The binder covered a patch of the Roadblock/LAMTOR2 domain-containing protein from Bryopsida in which a loop, rich in polar residues, lay beside a helical surface bearing both acidic and hydrophobic side chains. The binder was an antibody Fv, edited in steps, each made on and compared with the best design so far, called the reference. All structures were modelled, and every effect on binding was inferred from a computed assessment of the interface, with nothing measured.

Target sequence: MGDVEKALRRILNQKDIIGLLLIDQDGNILRNTIPVEHAEKYTTEIPALIIMVRSAVREIECKEDLTMMRIRSRKHEMMIVVDEKFTLMVLQEYPGFWIEPPPLPPTPQRDSDDDYDNDDE

Starting Fv: VH: EVQLLESGGGLVQPGGSLRLSCAASGFEVINARMSWVRQAPGKGLEWVSAITALAGTTYYADSVKGRFTISRDNSKNTLYLQMNSLRAEDTAVYYCAKISHQSAYWGQGTLVTVSS VL: DIQMTQSPSSLSASVGDRVTITCRASQSIFILLNWYQQKPGKAPKLLIYAADTLQSGVPSRFSGSGSGTDFTLTISSLQPEDFATYYCQQLFNPKAWTFGQGTKVEIK

Structure prediction before any mutation:
Amino acid sequence: MGDVEKALRRILNQKDIIGLLLIDQDGNILRNTIPVEHAEKYTTEIPALIIMVRSAVREIECKEDLTMMRIRSRKHEMMIVVDEKFTLMVLQEYPGFWIEPPPLPPTPQRDSDDDYDNDDE
Amino acid sequence: EVQLLESGGGLVQPGGSLRLSCAASGFEVINARMSWVRQAPGKGLEWVSAITALAGTTYYADSVKGRFTISRDNSKNTLYLQMNSLRAEDTAVYYCAKISHQSAYWGQGTLVTVSS
Amino acid sequence: DIQMTQSPSSLSASVGDRVTITCRASQSIFILLNWYQQKPGKAPKLLIYAADTLQSGVPSRFSGSGSGTDFTLTISSLQPEDFATYYCQQLFNPKAWTFGQGTKVEIK
Repeated sequence: MGDVEKALRRILNQKDIIGLLLIDQDGNILRNTIPVEHAEKYTTEIPALIIMVRSAVREIECKEDLTMMRIRSRKHEMMIVVDEKFTLMVLQEYPGFWIEPPPLPPTPQRDSDDDYDNDDE
Repeated sequence: EVQLLESGGGLVQPGGSLRLSCAASGFEVINARMSWVRQAPGKGLEWVSAITALAGTTYYADSVKGRFTISRDNSKNTLYLQMNSLRAEDTAVYYCAKISHQSAYWGQGTLVTVSS
Repeated sequence: DIQMTQSPSSLSASVGDRVTITCRASQSIFILLNWYQQKPGKAPKLLIYAADTLQSGVPSRFSGSGSGTDFTLTISSLQPEDFATYYCQQLFNPKAWTFGQGTKVEIK
């Protein structure tokens, strides 16, 4: 417990770290430093994503297992470390180059008003 | 050790109201998604409602939307289901459940009977 | 909501038989599916999560398979204690984690 807390504080003290989320294998949130309105989306989406990615890793090579993944979006990088008992997500602002993606082609599609974390561009 | 203990079931007339409680231990309800699931006598499981961890966004099955309200009291570590405008088809055992993608914990259920 | 349809609704089998129960989702749920066992008068018990992963303490005669819309629970050698009703549940749509209608397994 003391060692875990020290490690989490050390992570949070690094530059460009927006926050972190620690979840146990039962889905309990053990630590959260992300504002609750944004954290809800991660706590809803990330556990399901981990299961799907782990399945894909094992289907590609049956003796492998997922240990970590990095997801880079326009503004952020998520580092997700998967352990048997815990999942740690560290959210980091992407330093350096951000390249604006090209506009989506004009296609009819259902309008989505779900809250995304892309308020700032 | 996760434990869930429902209470508040009983006999109520159609149109009446009832509030179910679920006392939780072994975890904090604010940090977990919590659900109500019901089972009418001799029938299958029916998802009723859920409340998300942290922000506490609520979801309801169409059959209860507008009549039931899920809530929690984080200081008492207790989940609630306020049931209004009860109908005969709401007669069921109501389970409090903590369900995640890798685990599920259930209470033993509390019986709600809606009868004239 | 995603509809989950189980088949058959009930079945009778002898001890030692191989039993197969299916669950079909109205849209793809990838592998986000749980299987539960419920004995009369008891709360459900989680058997399998992520379509094919056995919960700790569940006998190895239980197995799950499938992805997308079609899923199967198999009991390789039915035992007397396996008399129960079995349910699938999708966990793909976080707005409603719905169940199948159940399959009752009766021992001859």

Numbering runs sequentially along each chain shown. Binder residues are labelled VH or VL, and unlabelled residues belong to the target.

The first step, VH p.Met34Leu, changed a CDR-H1 residue that had no stable contact with the target. The variant was neither a better nor a poorer predicted binder, and the starting design remained the reference. Leucine also stayed clear of the target, so this exchange of hydrophobic side chains probably went unfelt at the interface.

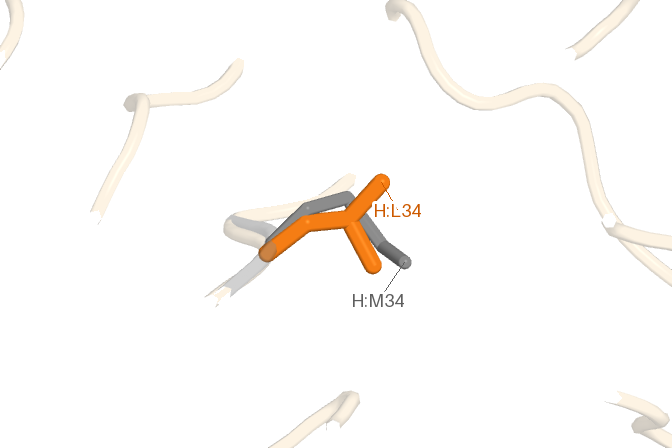
VH p.Met34Leu, with no target residue near enough to draw; in the close-ups the old side chain is gray, the new one orange and target residues blue. The close-ups each come from a single predicted structure, whose polar contacts are dashed; the text goes by what most predictions agree on, which may be fewer bonds.

VL p.Ile31Trp replaced a CDR-L1 isoleucine that rested on Ile51. The result was a far poorer predicted binder and was discarded. It could not be placed on the target with confidence, so its contacts were unknown, but the indole may have been too large to fit beside the helix.

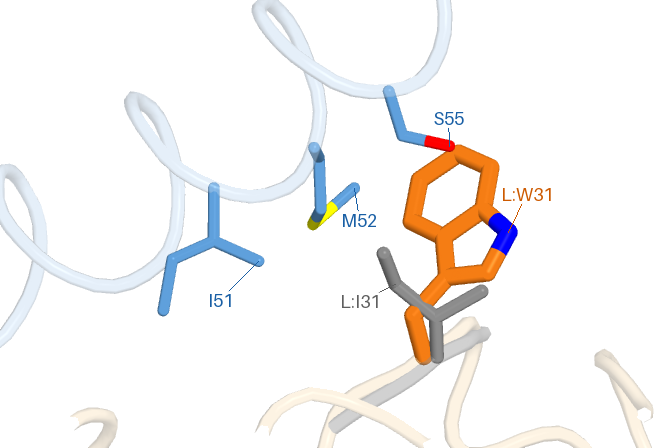
VL p.Ile31Trp laid onto the reference pose, with Ile51, Met52 and Ser55.

VL p.Ile31Val shortened the same side chain, the one touching Ile51, by a carbon. This gave a better predicted binder, which became the reference. Valine lay against Ser55, and neighbouring VL Leu32 now reached Met52. A smaller nonpolar group plausibly let the loop settle more snugly on the helix.

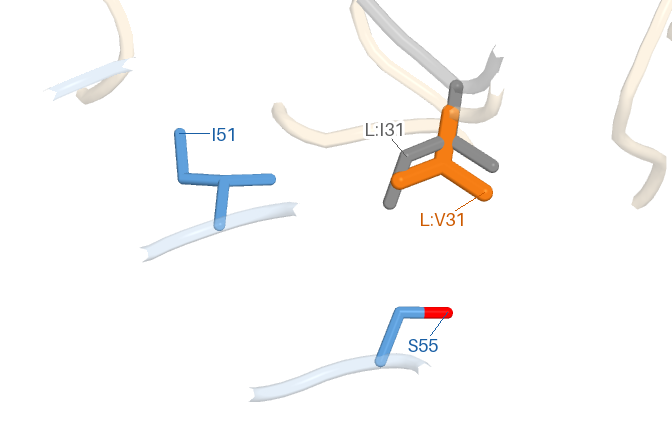
VL p.Ile31Val with Ile51 and Ser55.

Next came VL p.Leu32Phe, at a leucine seated against Ala48, Ile51 and Met52. The variant was rejected as a much poorer predicted binder. Phenylalanine met the same residues, but VL Val31 lost Ser55, suggesting that the rigid ring had displaced the loop.

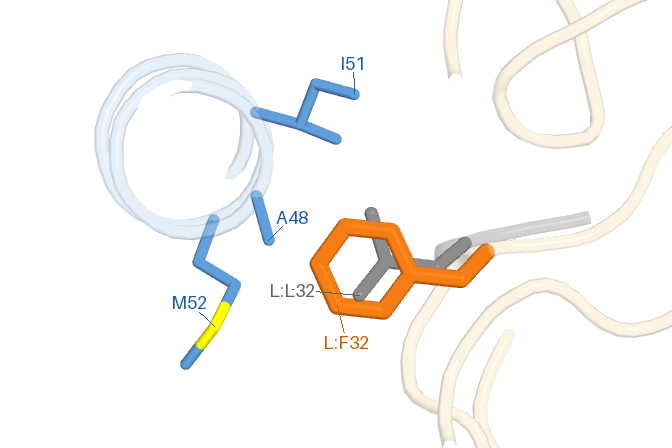
VL p.Leu32Phe with Ala48, Ile51 and Met52.

In CDR-H2, VH p.Ala55His enlarged a residue lying against Glu40. An essentially equivalent predicted binder resulted, and alanine was kept. Histidine touched Glu37 as well as Glu40 but formed no hydrogen bond, and the extra contact with these flexible acidic side chains apparently counted for little.

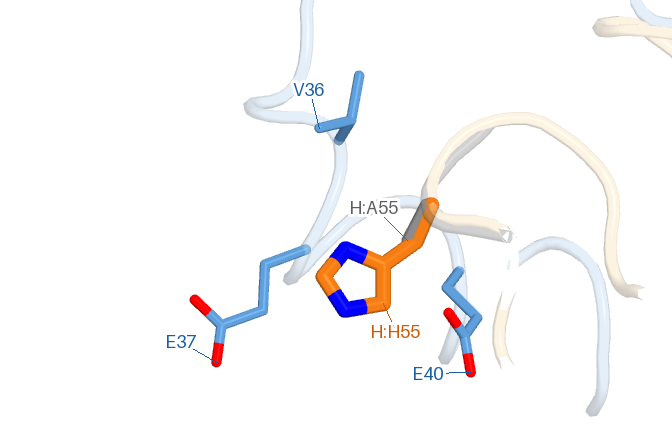
VH p.Ala55His with Val36, Glu37 and Glu40.

VH p.Thr52His altered a threonine in the same loop that both touched and hydrogen-bonded to Glu40. This variant was a better predicted binder and was adopted as the reference. Histidine leaned on Glu40 and Thr44 and hydrogen-bonded to Thr43 and Thr44, while VH Ala55, VH Gly56 and VH Thr57 gained backbone hydrogen bonds to Glu40. The imidazole, which can donate and accept hydrogen bonds, seemed to reach hydroxyls that threonine could not, leaving the rest of the loop to hold the glutamate.

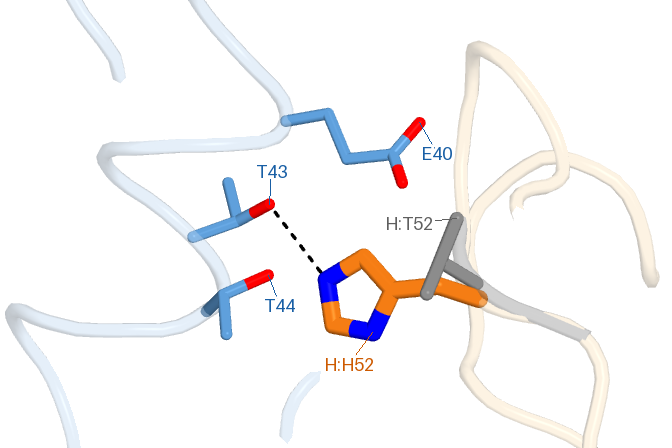
VH p.Thr52His with Glu40, Thr43 and Thr44.

The adjacent alanine, which only grazed Ile29 and Glu40, was changed by VH p.Ala53Val. A far poorer predicted binder emerged and was set aside. Valine pressed on Ile29 and Thr43, but VH Leu54 lost Val36, and VH Ala55 lost both its packing and its backbone hydrogen bond with Glu40. The branched side chain probably wedged the loop away from the helix.

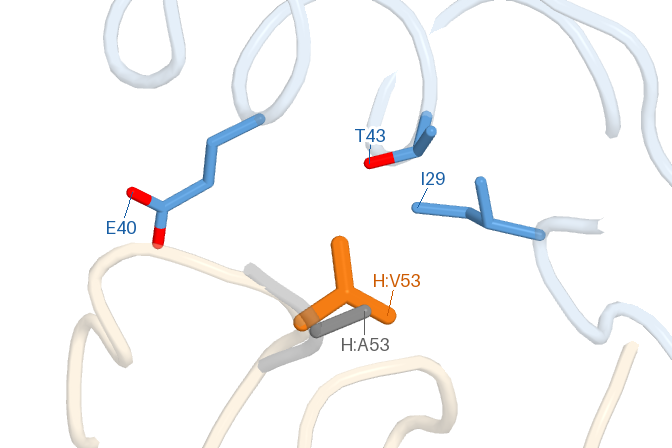
VH p.Ala53Val with Ile29, Glu40 and Thr43.

VL p.Val31Ala trimmed the residue lying on Ser55. The variant was about as good a predicted binder as the reference, which kept its valine. Alanine merely brushed Ile51 and Ser55, while VL Ala50 came into contact with Ile51, perhaps making up for the loss.

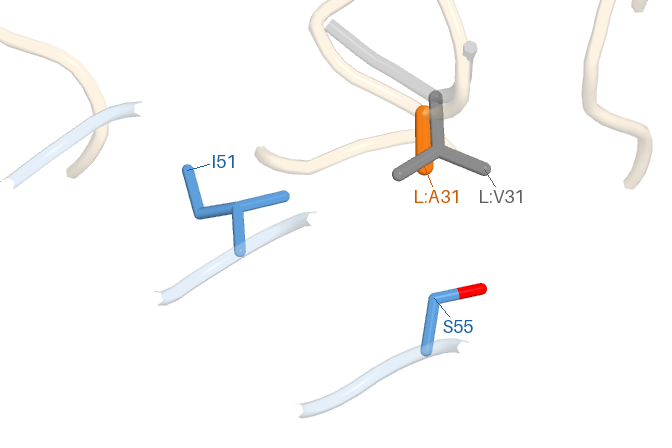
VL p.Val31Ala with Ile51 and Ser55.

VL p.Leu32Phe was then tried in the presence of VH His52, with the leucine still touching Ala48, Ile51 and Met52. It again produced a much poorer predicted binder and was dropped. The ring kept those partners, but VL Val31 left Ser55 and VH Thr57 lost its backbone hydrogen bond to Glu40. A similar result in both backgrounds pointed to a poor fit of the ring itself.

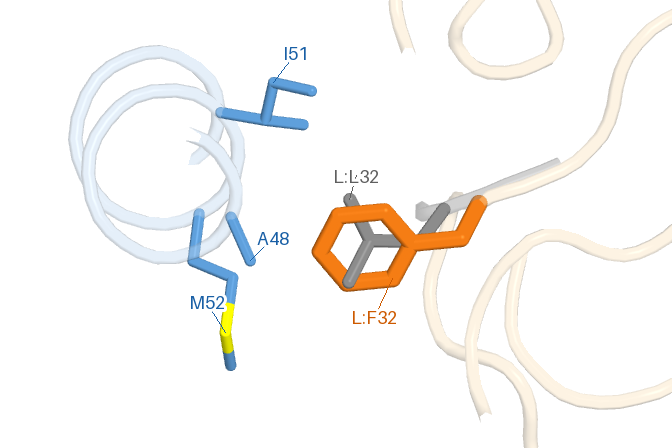
VL p.Leu32Phe with Ala48, Ile51 and Met52.

VH p.Leu54Phe substituted a CDR-H2 leucine that packed against Ile29 and Val36. The reference was retained, the variant being a far poorer predicted binder. No reliable binding arrangement was obtained. One possibility was that a hollow suited to a flexible aliphatic side chain could not take a broad, flat ring.

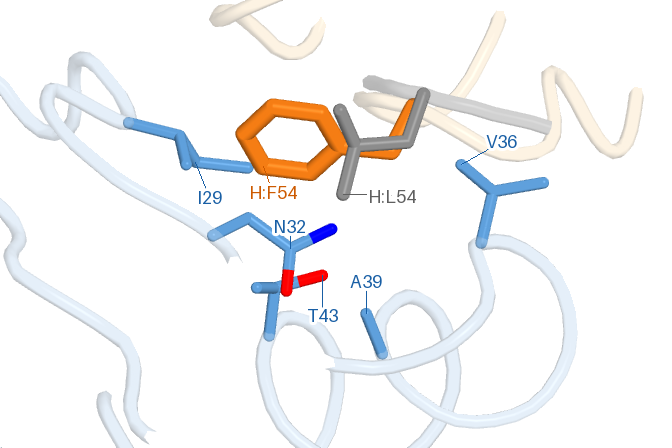
VH p.Leu54Phe superposed on the reference pose, with Ile29, Asn32, Val36, Ala39 and Thr43.

In CDR-H3, VH p.Tyr105Gly removed a side chain that lay against Asp26 and hydrogen-bonded to it. The outcome was a comparable predicted binder, and tyrosine stayed. Glycine made no lasting contact, and VH Asn31 lost a hydrogen bond to the Ile29 backbone. The loss may have been tolerated because VH Lys98, VH Ser100 and VH Ser103 also held Asp26.

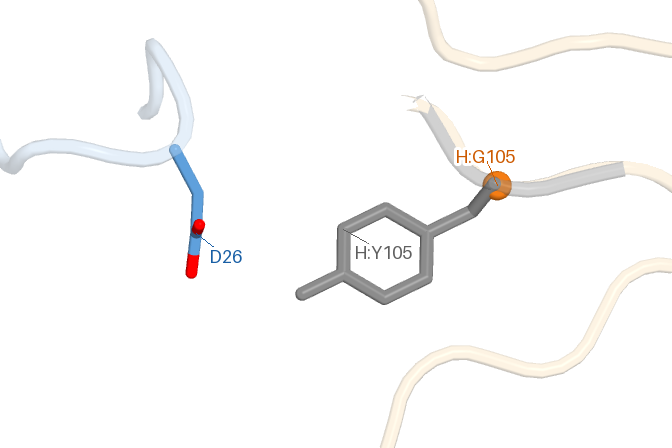
VH p.Tyr105Gly with Asp26.

VL p.Phe30Asn exchanged a CDR-L1 ring resting on Met52 for a small amide. It yielded a better predicted binder and was carried forward. Asparagine also rested on Met52 and gained no hydrogen bond, so the contacts did not explain the improvement. A smaller, polar residue may simply have sat more easily at this edge of the site.

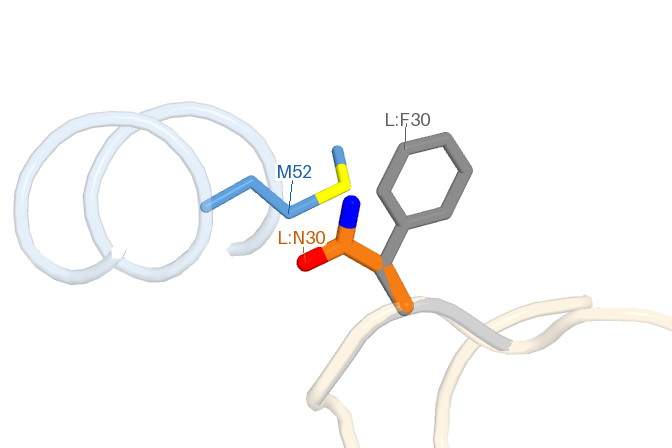
VL p.Phe30Asn with Met52.

VL p.Ala50Met lengthened a CDR-L2 residue that made only glancing contact with Ile51. The variant proved a poorer predicted binder and was not kept. Methionine did pack against Ile51, but crowding, or the cost of ordering a long side chain, may have outweighed that contact.

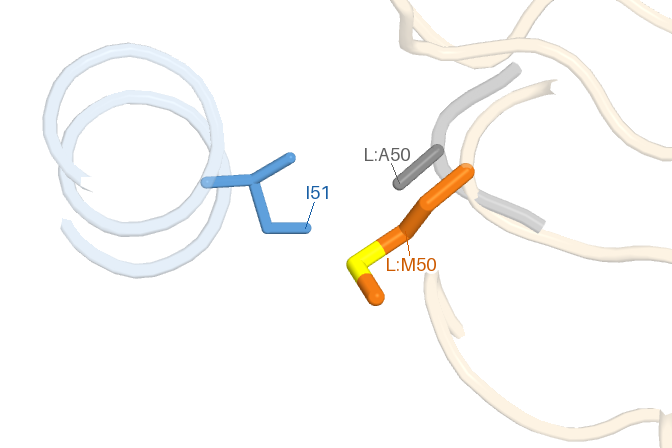
VL p.Ala50Met with Ile51.

VL p.Val31Ser placed a hydroxyl where valine touched Ser55. This was a poorer predicted binder, so valine remained. Serine only skimmed Ile51 and Ser55, VL Ala50 met Ile51, and the hydrogen bond from VH Ser103 moved from the Asp26 side chain to its backbone. Since alanine had been tolerated with similar local contacts, the likelier cause was a polar group without a partner, rather than reduced size.

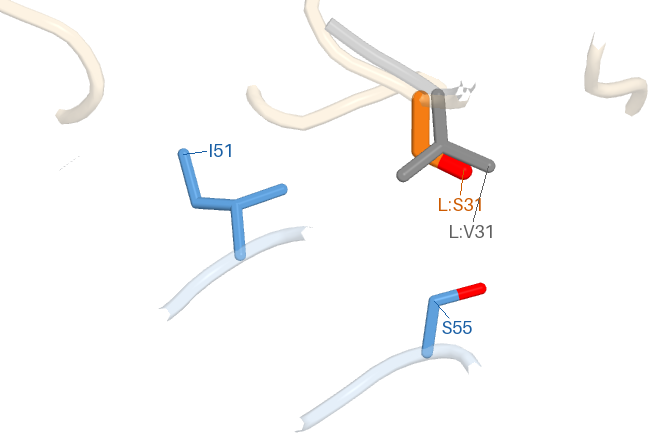
VL p.Val31Ser with Ile51 and Ser55.

In CDR-H1, VH p.Asn31Trp changed a residue that packed on Ile29 and shared a main-chain hydrogen bond with it. The edit made a far poorer predicted binder and was abandoned. Tryptophan preserved both interactions, yet VH Leu54 and VH Ala55 lost Val36. Its bulk presumably disturbed the seating of the neighbouring CDR-H2.

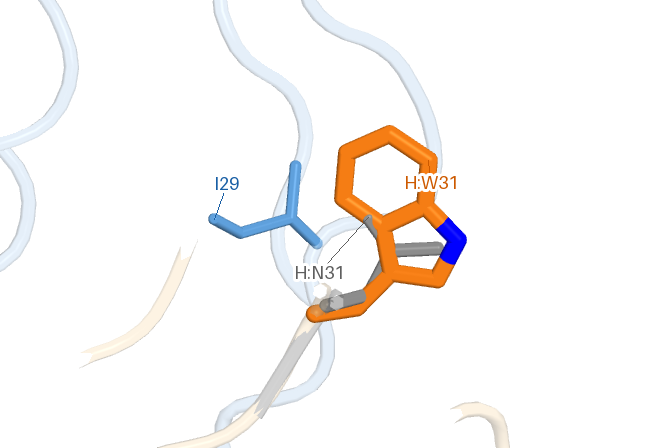
VH p.Asn31Trp with Ile29.

VH p.His101Leu concerned a CDR-H3 histidine lying on Ala48 and Ile51. As a predicted binder the variant was roughly level with the reference, and histidine was retained. Leucine covered the same residues and also Pro47, suggesting that this position supplied packing that either side chain could provide.

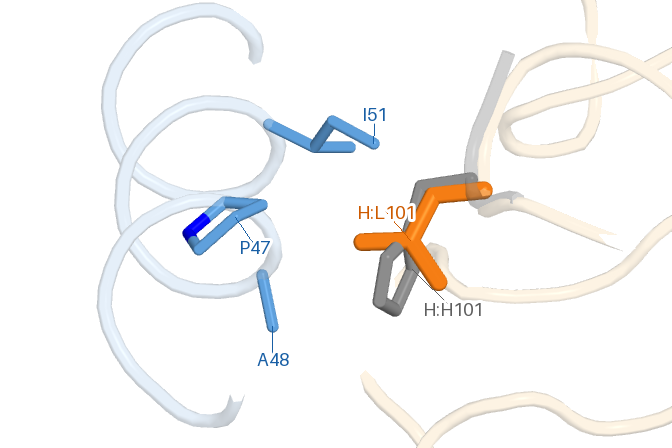
VH p.His101Leu with Pro47, Ala48 and Ile51.

VL p.Pro94Ala replaced a CDR-L3 proline that sat against Thr44. The variant was no better and no poorer a predicted binder, leaving the reference unchanged. Alanine scarcely reached Thr44, and VH Ala55 lost Val36, so neither contact appeared essential by itself.

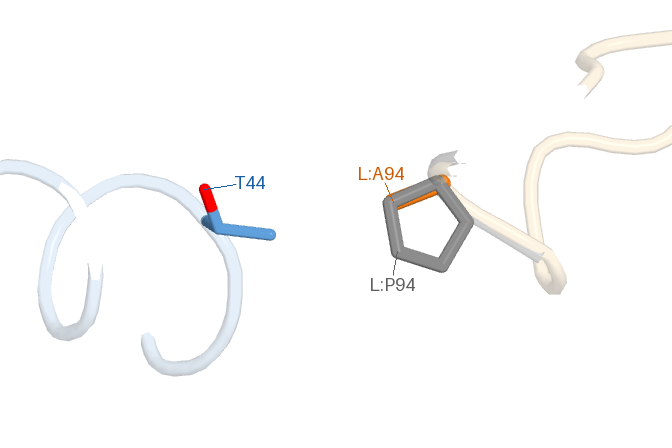
VL p.Pro94Ala with Thr44.

The best design overall combined VH p.Thr52His with VL p.Phe30Asn/p.Ile31Val. It was a far better predicted binder than the starting Fv, and its interface was modelled with confidence.

Final Fv: VH: EVQLLESGGGLVQPGGSLRLSCAASGFEVINARMSWVRQAPGKGLEWVSAIHALAGTTYYADSVKGRFTISRDNSKNTLYLQMNSLRAEDTAVYYCAKISHQSAYWGQGTLVTVSS VL: DIQMTQSPSSLSASVGDRVTITCRASQSINVLLNWYQQKPGKAPKLLIYAADTLQSGVPSRFSGSGSGTDFTLTISSLQPEDFATYYCQQLFNPKAWTFGQGTKVEIK

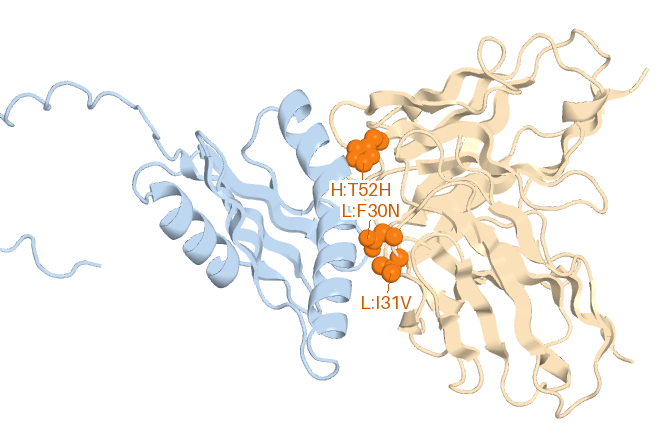
The whole final complex, with the target in pale blue, the binder in pale orange and side chains that differ from the start as orange spheres.

Taken together, the predictions favored polar partners for the target's loop. VH Lys98, VH Ser100 and VH Ser103 hydrogen-bonded to Asp26, with the lysine also reaching Asn28, although these residues were never varied; the VH Tyr105 side chain appeared dispensable. VH Asn31 paired with the Ile29 backbone and was much preferred to tryptophan. Around Glu40, Thr43 and Thr44, the models favored a hydrogen-bonding histidine at VH 52, a small residue at VH 53, and leucine at VH 54 against Ile29, Val36 and Ala39.

Along the helical face from Ala48 to Ser55, the predictions favored modest side chains: leucine at VL 32, valine or alanine at VL 31, alanine at VL 50, asparagine over phenylalanine at VL 30, and either histidine or leucine at VH 101. They disfavored large aromatics at VH 31, VH 54, VL 31 and VL 32, added bulk at VH 53 and VL 50, and a hydroxyl at VL 31. Extra packing alone brought no predicted benefit, and the models generally preferred side chains that let neighbouring residues keep their hold on the target.